The target is dynein light chain from Pichia.

Target sequence: MSSENINVKSTDLDDETKTHIVDILSSLYNEHKTQPSQLATAIKTKLDEELGSPWHVIVGKSFCSSISHEPKGFIYLYIENYAILCFKTA

Starting antibody Fv, numbered sequentially along each chain: VH: QVQLVQSGAEVKKPGASVKVSCRASGYTSNAYILSWVRQAPGQGLEWMGWIIPLFSLKDYSQKLQGRVTMTTDTSTNTVYMELRTLQSDDTAVYYCARTEISDVMTLSSISFDVWGQGTTVTVSS VL: DVVMTQSPLSLPVTLGQPASISCRSSQSVVDGDGNTYLNWFQQGPGQSPRRLIYKASNRASGVPDRFSGSGSGTDFTLKISRVEAEDVGVYYCMQTIEQPFTFGGGTKVEIK

Here is the predicted structure of the unmutated complex.
């Protein structure tokens, strides 16, 4: 698939889960890359279904790169020029 | 009932730094985005940047890049904004403003639903 | 940078009469989803700003229904159907389609 510019910046997920989520995000990005609200909604829907709710998803162009490890169940990555932060709350 | 309580007024000389705090009270559960906005005397509003305190993830207005730093103390629900190398045109009221993080959003959804009371910073020789 | 231009700069109004404030952006503030990222704030004398309207037309919680927002693309309007004494202050529009987020220059509403 054409998910060439994926850069996982930080995550506390195990490698199997990380790989699975990266595949999901790559597929949904290719479908919704011009519609950031629809992209965020599609990602949340898929993560809630596969990994239990509730997930929160923030999409934007160019986030600042500084992040620290506080919550469990998060992933922060870039796909091309989009920054995507996904995290789970209690 | 969420309130943002800021630190008190500051008087500084040119070249100094100022560090303004913004503490969230009444906050119960939701993650949020905190932004800083300033207002020079008799002037309009200027956005300075935002921070997501939970992750210390932040972005600054390019105009202020290199002079501003935002940090967080999650144990006290407090965000700090430090502005360095102050000049007279940095004289302003500095506001913090919050956006609640929803289940899905974009950064364009930042909309400042709660504002702090403001902190007056005066830079004079 | 997206430039936000408000008119008028000063708006004297009579109590109980309608008021209308215009905001124009130098480029579209609509994203690929069709969402419009235009917000309105009111700053009473000596007070912090408060949010009135988000996404062009959604009234914030606790804001009276005499306030309404409308518009699309680059041209936006805030209306007050019947001005009350507490409505005095400066009104600002703000775009968040791209950084830096920018405000209009403000419209001062005052009772004549």

Every structure and outcome here is a computed prediction, with nothing measured in a lab.

## Step 1: Heavy 103

Problem: What does heavy Asp103→Pro do in CDR-H3?

Solution: It is predicted to be beneficial and is kept. Aspartate's salt bridge to target Lys44 and hydrogen bond to target His56 give way to packing against both, while the backbone bond to target Val57 survives. Proline may stiffen the loop in a suitable shape.

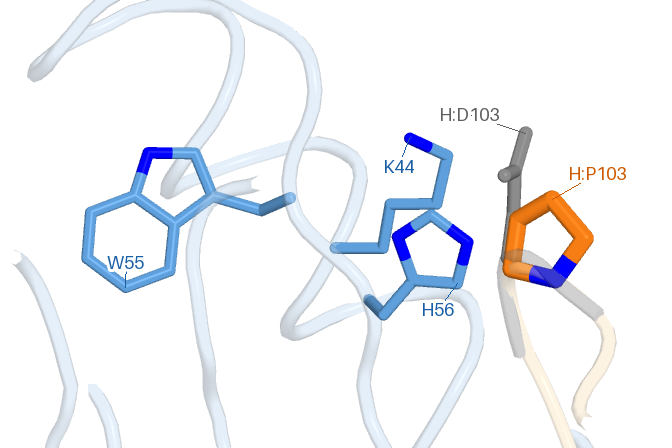
Heavy Asp103→Pro, with the old side chain gray, the new one orange, and target Lys44, Trp55 and His56 blue. The close-ups each come from a single predicted structure, whose polar contacts are dashed; the discussion ignores those that don't recur across predictions.

## Step 2: Heavy 50 and 57, light 32

Problem: How do heavy Trp50→Arg, heavy Leu57→Val and light Gly32→Tyr fare together?

Solution: Predicted binding is far weaker, and all are dropped. Previously, Leu57 lay against target Cys64, Ile67 and Tyr76, while the others made little or no contact. The variant cannot be placed reliably, and no single mutation can be blamed.

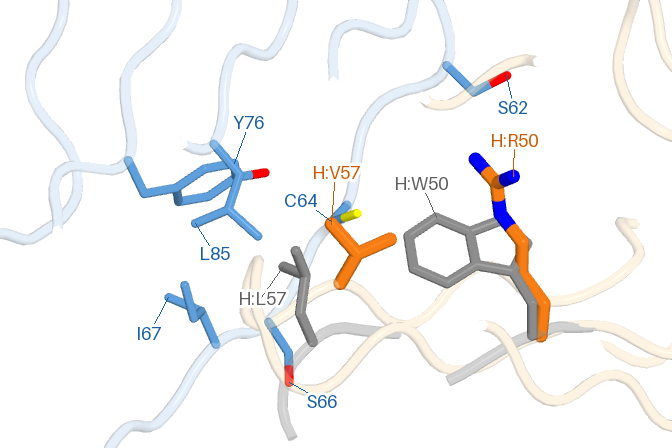
Heavy Leu57→Val and Trp50→Arg, laid onto the earlier pose near target Cys64, Ile67 and Tyr76.

## Step 3: Heavy 54

Problem: Does heavy Leu54→Asn in CDR-H2 matter?

Solution: It is predicted to be neutral, so leucine stays. Packing against target Phe87 is replaced by faint contact with target Ser68 and Glu70, suggesting that leucine contributes little.

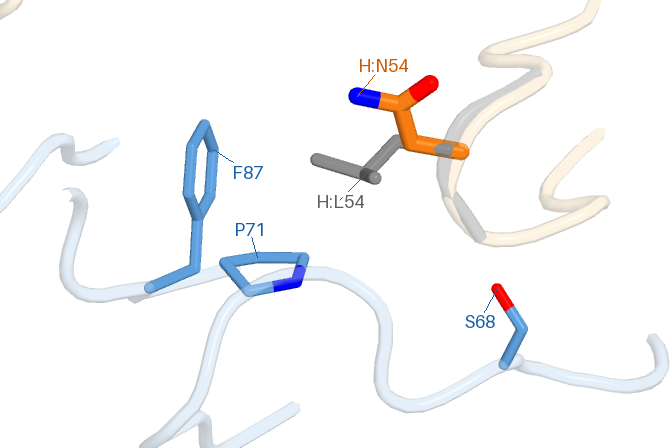
Heavy Leu54→Asn with target Ser68, Pro71 and Phe87.

## Step 4: Heavy 106

Problem: What follows from heavy Thr106→Val in CDR-H3?

Solution: Predicted binding is stronger, and valine is carried forward. Swapping a hydroxyl for a methyl extends the packing from target Pro36 to Ser37, although heavy Met105 loses contact with target Ile58. A nonpolar group probably suits the proline ring better.

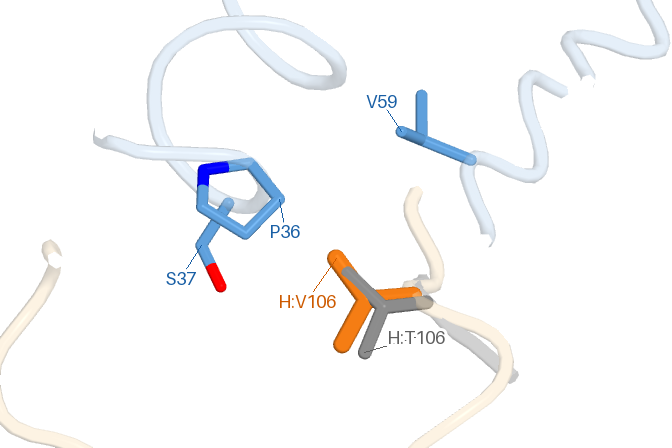
Heavy Thr106→Val with target Pro36, Ser37 and Val59.

## Step 5: Heavy 105

Problem: Next door, what does heavy Met105→Lys do?

Solution: It is predicted to be strongly deleterious and is discarded. Methionine's backbone hydrogen-bonds to target Val57 and Val59, whereas the lysine variant has no dependable placement. A charge may be hard to accommodate beside this hydrophobic strand.

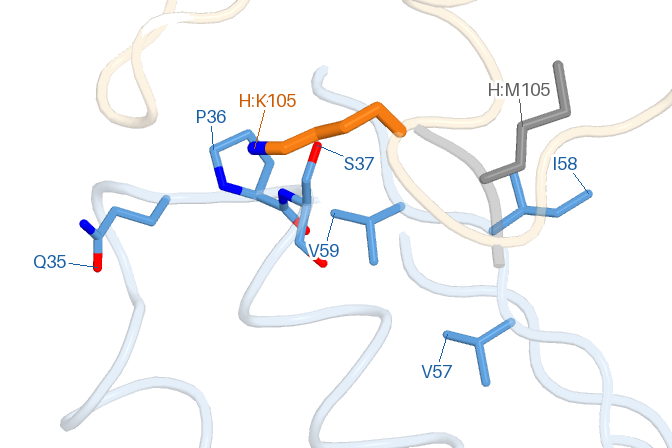
Heavy Met105→Lys, laid onto the earlier pose near target Val57, Ile58 and Val59.

## Step 6: Light 32

Problem: How does light Gly32→Ile in CDR-L1 fare?

Solution: Predicted binding is about the same, and glycine remains. Isoleucine firms up a glancing contact with target Thr34, but light Asp33 loses its bonds to the backbone of target Ser37 and Gln38. Gain and loss may cancel.

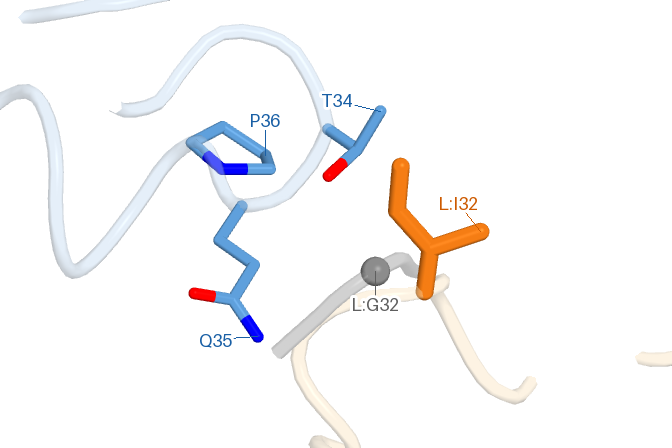
Light Gly32→Ile with target Thr34, Gln35 and Pro36.

## Step 7: Heavy 50 and 57, light 33

Problem: What about combining heavy Trp50→Ile, heavy Leu57→Ile and light Asp33→Phe?

Solution: The set is predicted to be strongly deleterious and is rejected. No reliable complex emerges. Phenylalanine cannot reproduce aspartate's hydrogen bonds to target Ser37 and Gln38, a plausible cost, but the heavy mutations may also contribute.

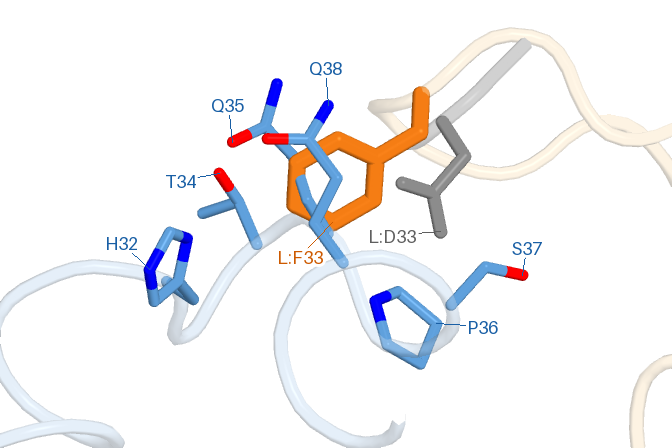
Light Asp33→Phe, laid onto the earlier pose near target Gln35, Ser37 and Gln38.

## Step 8: Heavy 55

Problem: What happens with heavy Phe55→Gly in CDR-H2?

Solution: The predicted effect is neutral, and phenylalanine stays. Its ring nestles among target Ile67, Pro71, Phe74, Leu85 and Phe87, while glycine only grazes the site. Heavy Lys58 gains contact with target Ser66, but the contacts do not explain why losing the ring costs so little.

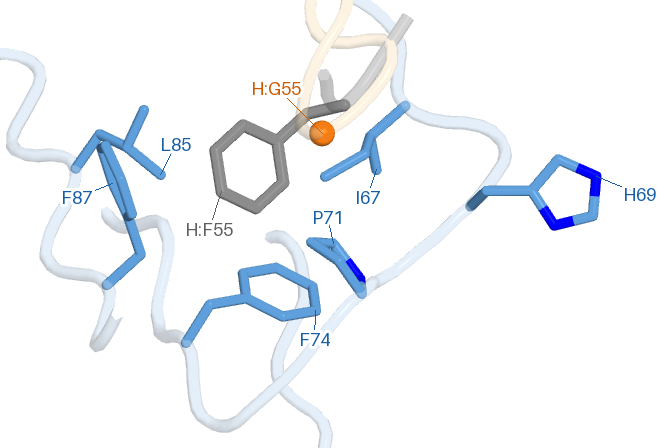
Heavy Phe55→Gly with target Ile67, Pro71, Phe74, Leu85 and Phe87.

## Step 9: Heavy 54

Problem: Does heavy Leu54→Ile change anything?

Solution: Predicted binding holds level, so the mutation is not adopted. In the best design so far, leucine merely brushes target His69, Glu70, Pro71 and Phe87. Isoleucine brushes only His69, consistent with a peripheral position.

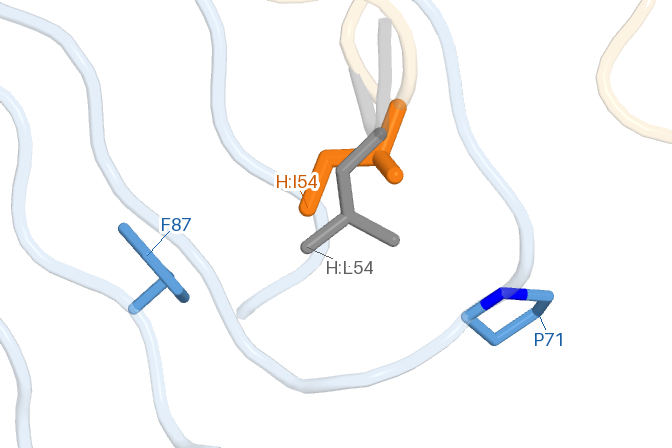
Heavy Leu54→Ile with target Pro71 and Phe87.

## Step 10: Heavy 31

Problem: What is the effect of heavy Ala31→Leu in CDR-H1?

Solution: It is predicted to be beneficial and joins the design. Alanine has no lasting contact, whereas the longer leucine reaches target Phe87, probably covering more of its hydrophobic ring.

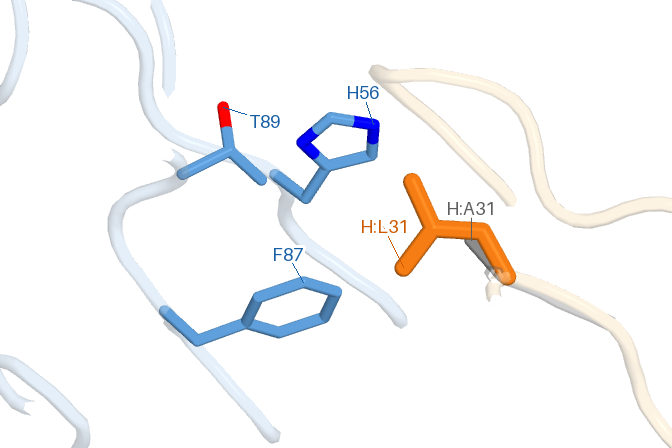
Heavy Ala31→Leu with target His56, Phe87 and Thr89.

## Step 11: Heavy 57

Problem: How does heavy Leu57→Asn in CDR-H2 compare?

Solution: Predicted binding is weaker, so leucine is retained. Leucine rests against target Phe63, Cys64, Ile67 and Tyr76. Asparagine keeps Ile67 and hydrogen-bonds to Tyr76, which apparently fails to repay the lost nonpolar packing.

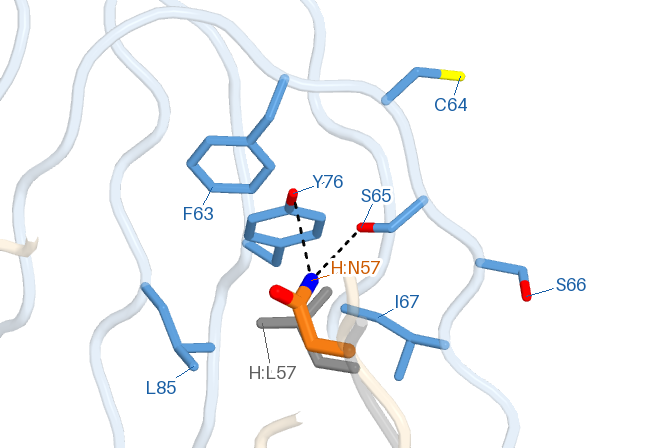
Heavy Leu57→Asn with target Phe63, Cys64, Ile67 and Tyr76.

## Step 12: Light 33

Problem: What does light Asp33→Glu do in CDR-L1?

Solution: It is predicted to be deleterious and is set aside. Glutamate keeps the hydrogen bonds to target Ser37 and Gln38 and adds contact with target Pro36, while heavy Phe55 loses target Ile67. These contacts offer no clear explanation, though the extra length may shift the fit.

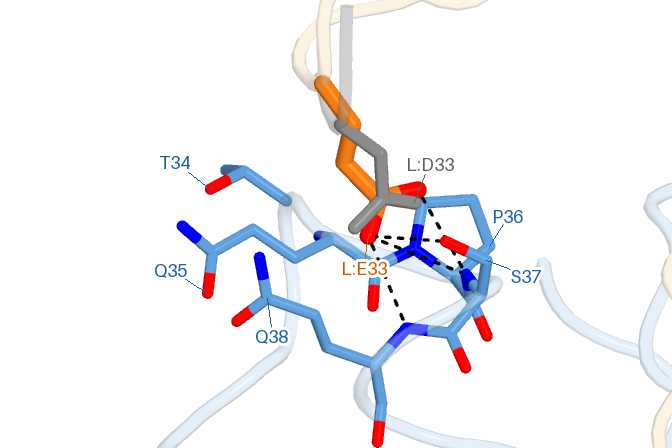
Light Asp33→Glu with target Pro36, Ser37 and Gln38.

## Step 13: Light 33

Problem: And light Asp33→Tyr?

Solution: Predicted binding is far weaker, and aspartate stays. Tyrosine bonds to the backbone of target Thr34 and Gln35 instead of Ser37 and Gln38. Light Asn35 also loses its bond to target Ser37. A short carboxylate seems best suited to the start of this target helix.

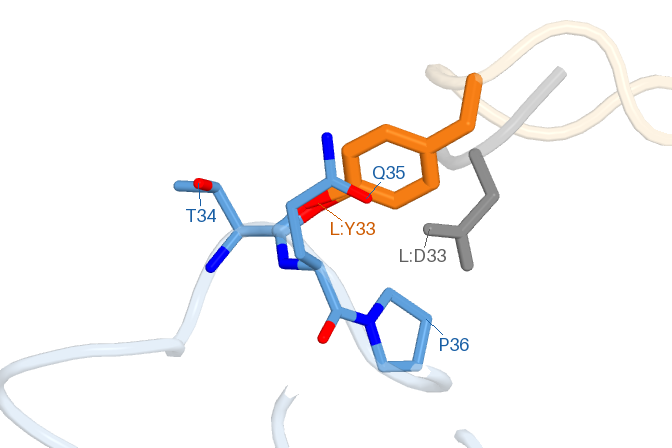
Light Asp33→Tyr with target Thr34, Gln35 and Pro36, the old binder laid onto the new pose.

## Step 14: Heavy 106

Problem: What comes of heavy Val106→Asn?

Solution: It is predicted to be deleterious and is not kept. Asparagine still meets target Pro36, reaches Val59 and trades packing against Ser37 for a hydrogen bond. Light Asn35 loses its own bond to that serine, so the added polarity may bring no net return.

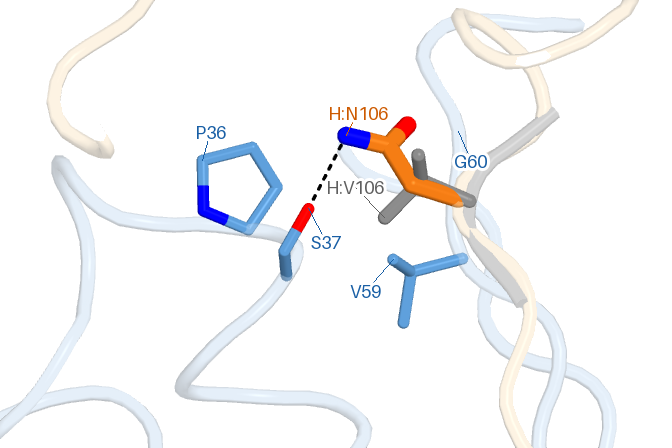
Heavy Val106→Asn with target Pro36, Ser37 and Val59.

## Step 15: Heavy 56, light 37 and 98

Problem: How do heavy Ser56→Gly, light Tyr37→Asn and light Glu98→Gln act together?

Solution: Predicted binding is stronger, and all three are kept. None has firm target contact before or after. Elsewhere, heavy Phe55 gains a backbone bond to target His69, heavy framework Thr72 meets that histidine, and light Asp33 reaches target Pro36. Glycine may let CDR-H2 settle, but the credit belongs to the set.

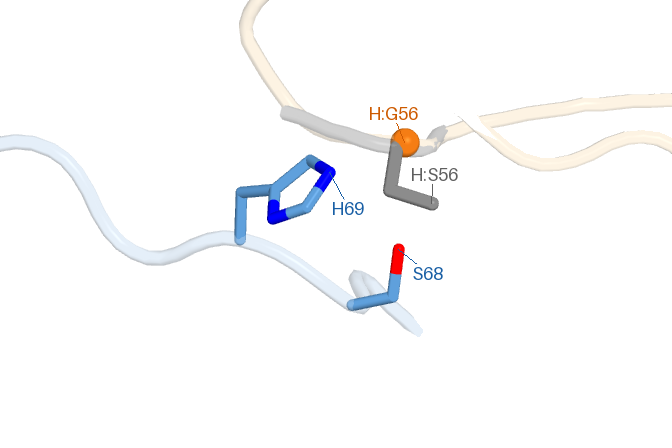
Heavy Ser56→Gly with target Ser68 and His69.

## Step 16: Heavy 106

Problem: What does the reversion heavy Val106→Thr do?

Solution: It is predicted to be strongly deleterious, so valine remains. Valine sits against target Pro36 and Ser37, while this variant cannot be positioned with confidence. The direction agrees with step 4, but the contacts do not explain the size, since earlier designs accommodate threonine.

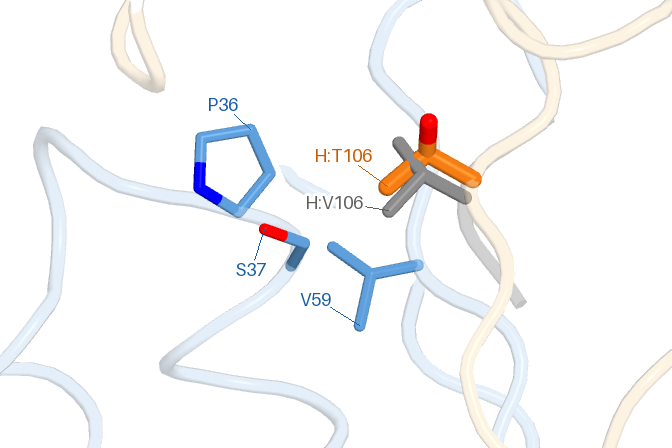
Heavy Val106→Thr, laid onto the earlier pose near target Pro36, Ser37 and Val59.

## What the predictions favor

The best design comes from step 15, with far stronger predicted binding than the start. It carries heavy Ala31→Leu, Ser56→Gly, Asp103→Pro and Thr106→Val, plus light Tyr37→Asn and Glu98→Gln.

Final sequence: VH: QVQLVQSGAEVKKPGASVKVSCRASGYTSNLYILSWVRQAPGQGLEWMGWIIPLFGLKDYSQKLQGRVTMTTDTSTNTVYMELRTLQSDDTAVYYCARTEISPVMVLSSISFDVWGQGTTVTVSS VL: DVVMTQSPLSLPVTLGQPASISCRSSQSVVDGDGNTNLNWFQQGPGQSPRRLIYKASNRASGVPDRFSGSGSGTDFTLKISRVEAEDVGVYYCMQTIQQPFTFGGGTKVEIK

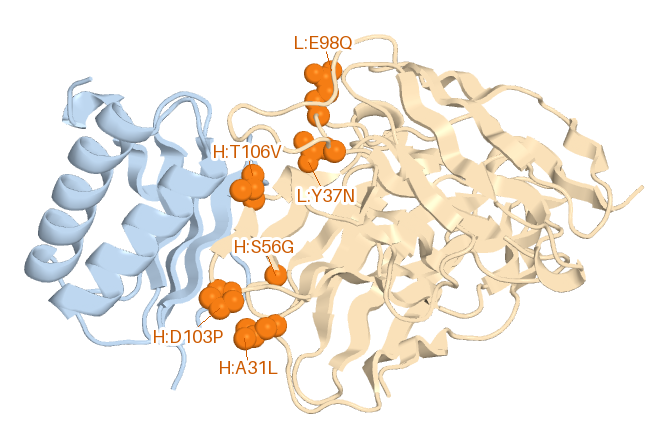
The final complex, with the target pale blue, the binder pale orange and the mutated side chains as orange spheres.

The predictions favor a CDR-H3 whose backbone pairs with target Val57 and Val59 through heavy Pro103, Met105 and Leu107. They favor nonpolar side chains around it: heavy Val106 against target Pro36, heavy Leu31 against target Phe87, and heavy Leu57 against target Ile67 and Tyr76. Light Asp33 supplies a short, acidic anchor at target Ser37 and Gln38.

Heavy 54 and 55 tolerate the replacements tried, despite Phe55's extensive contacts. The predictions argue against lysine at heavy 105, polar residues at heavy 57 or 106, and longer or aromatic side chains at light 33, even where these offer a new hydrogen bond.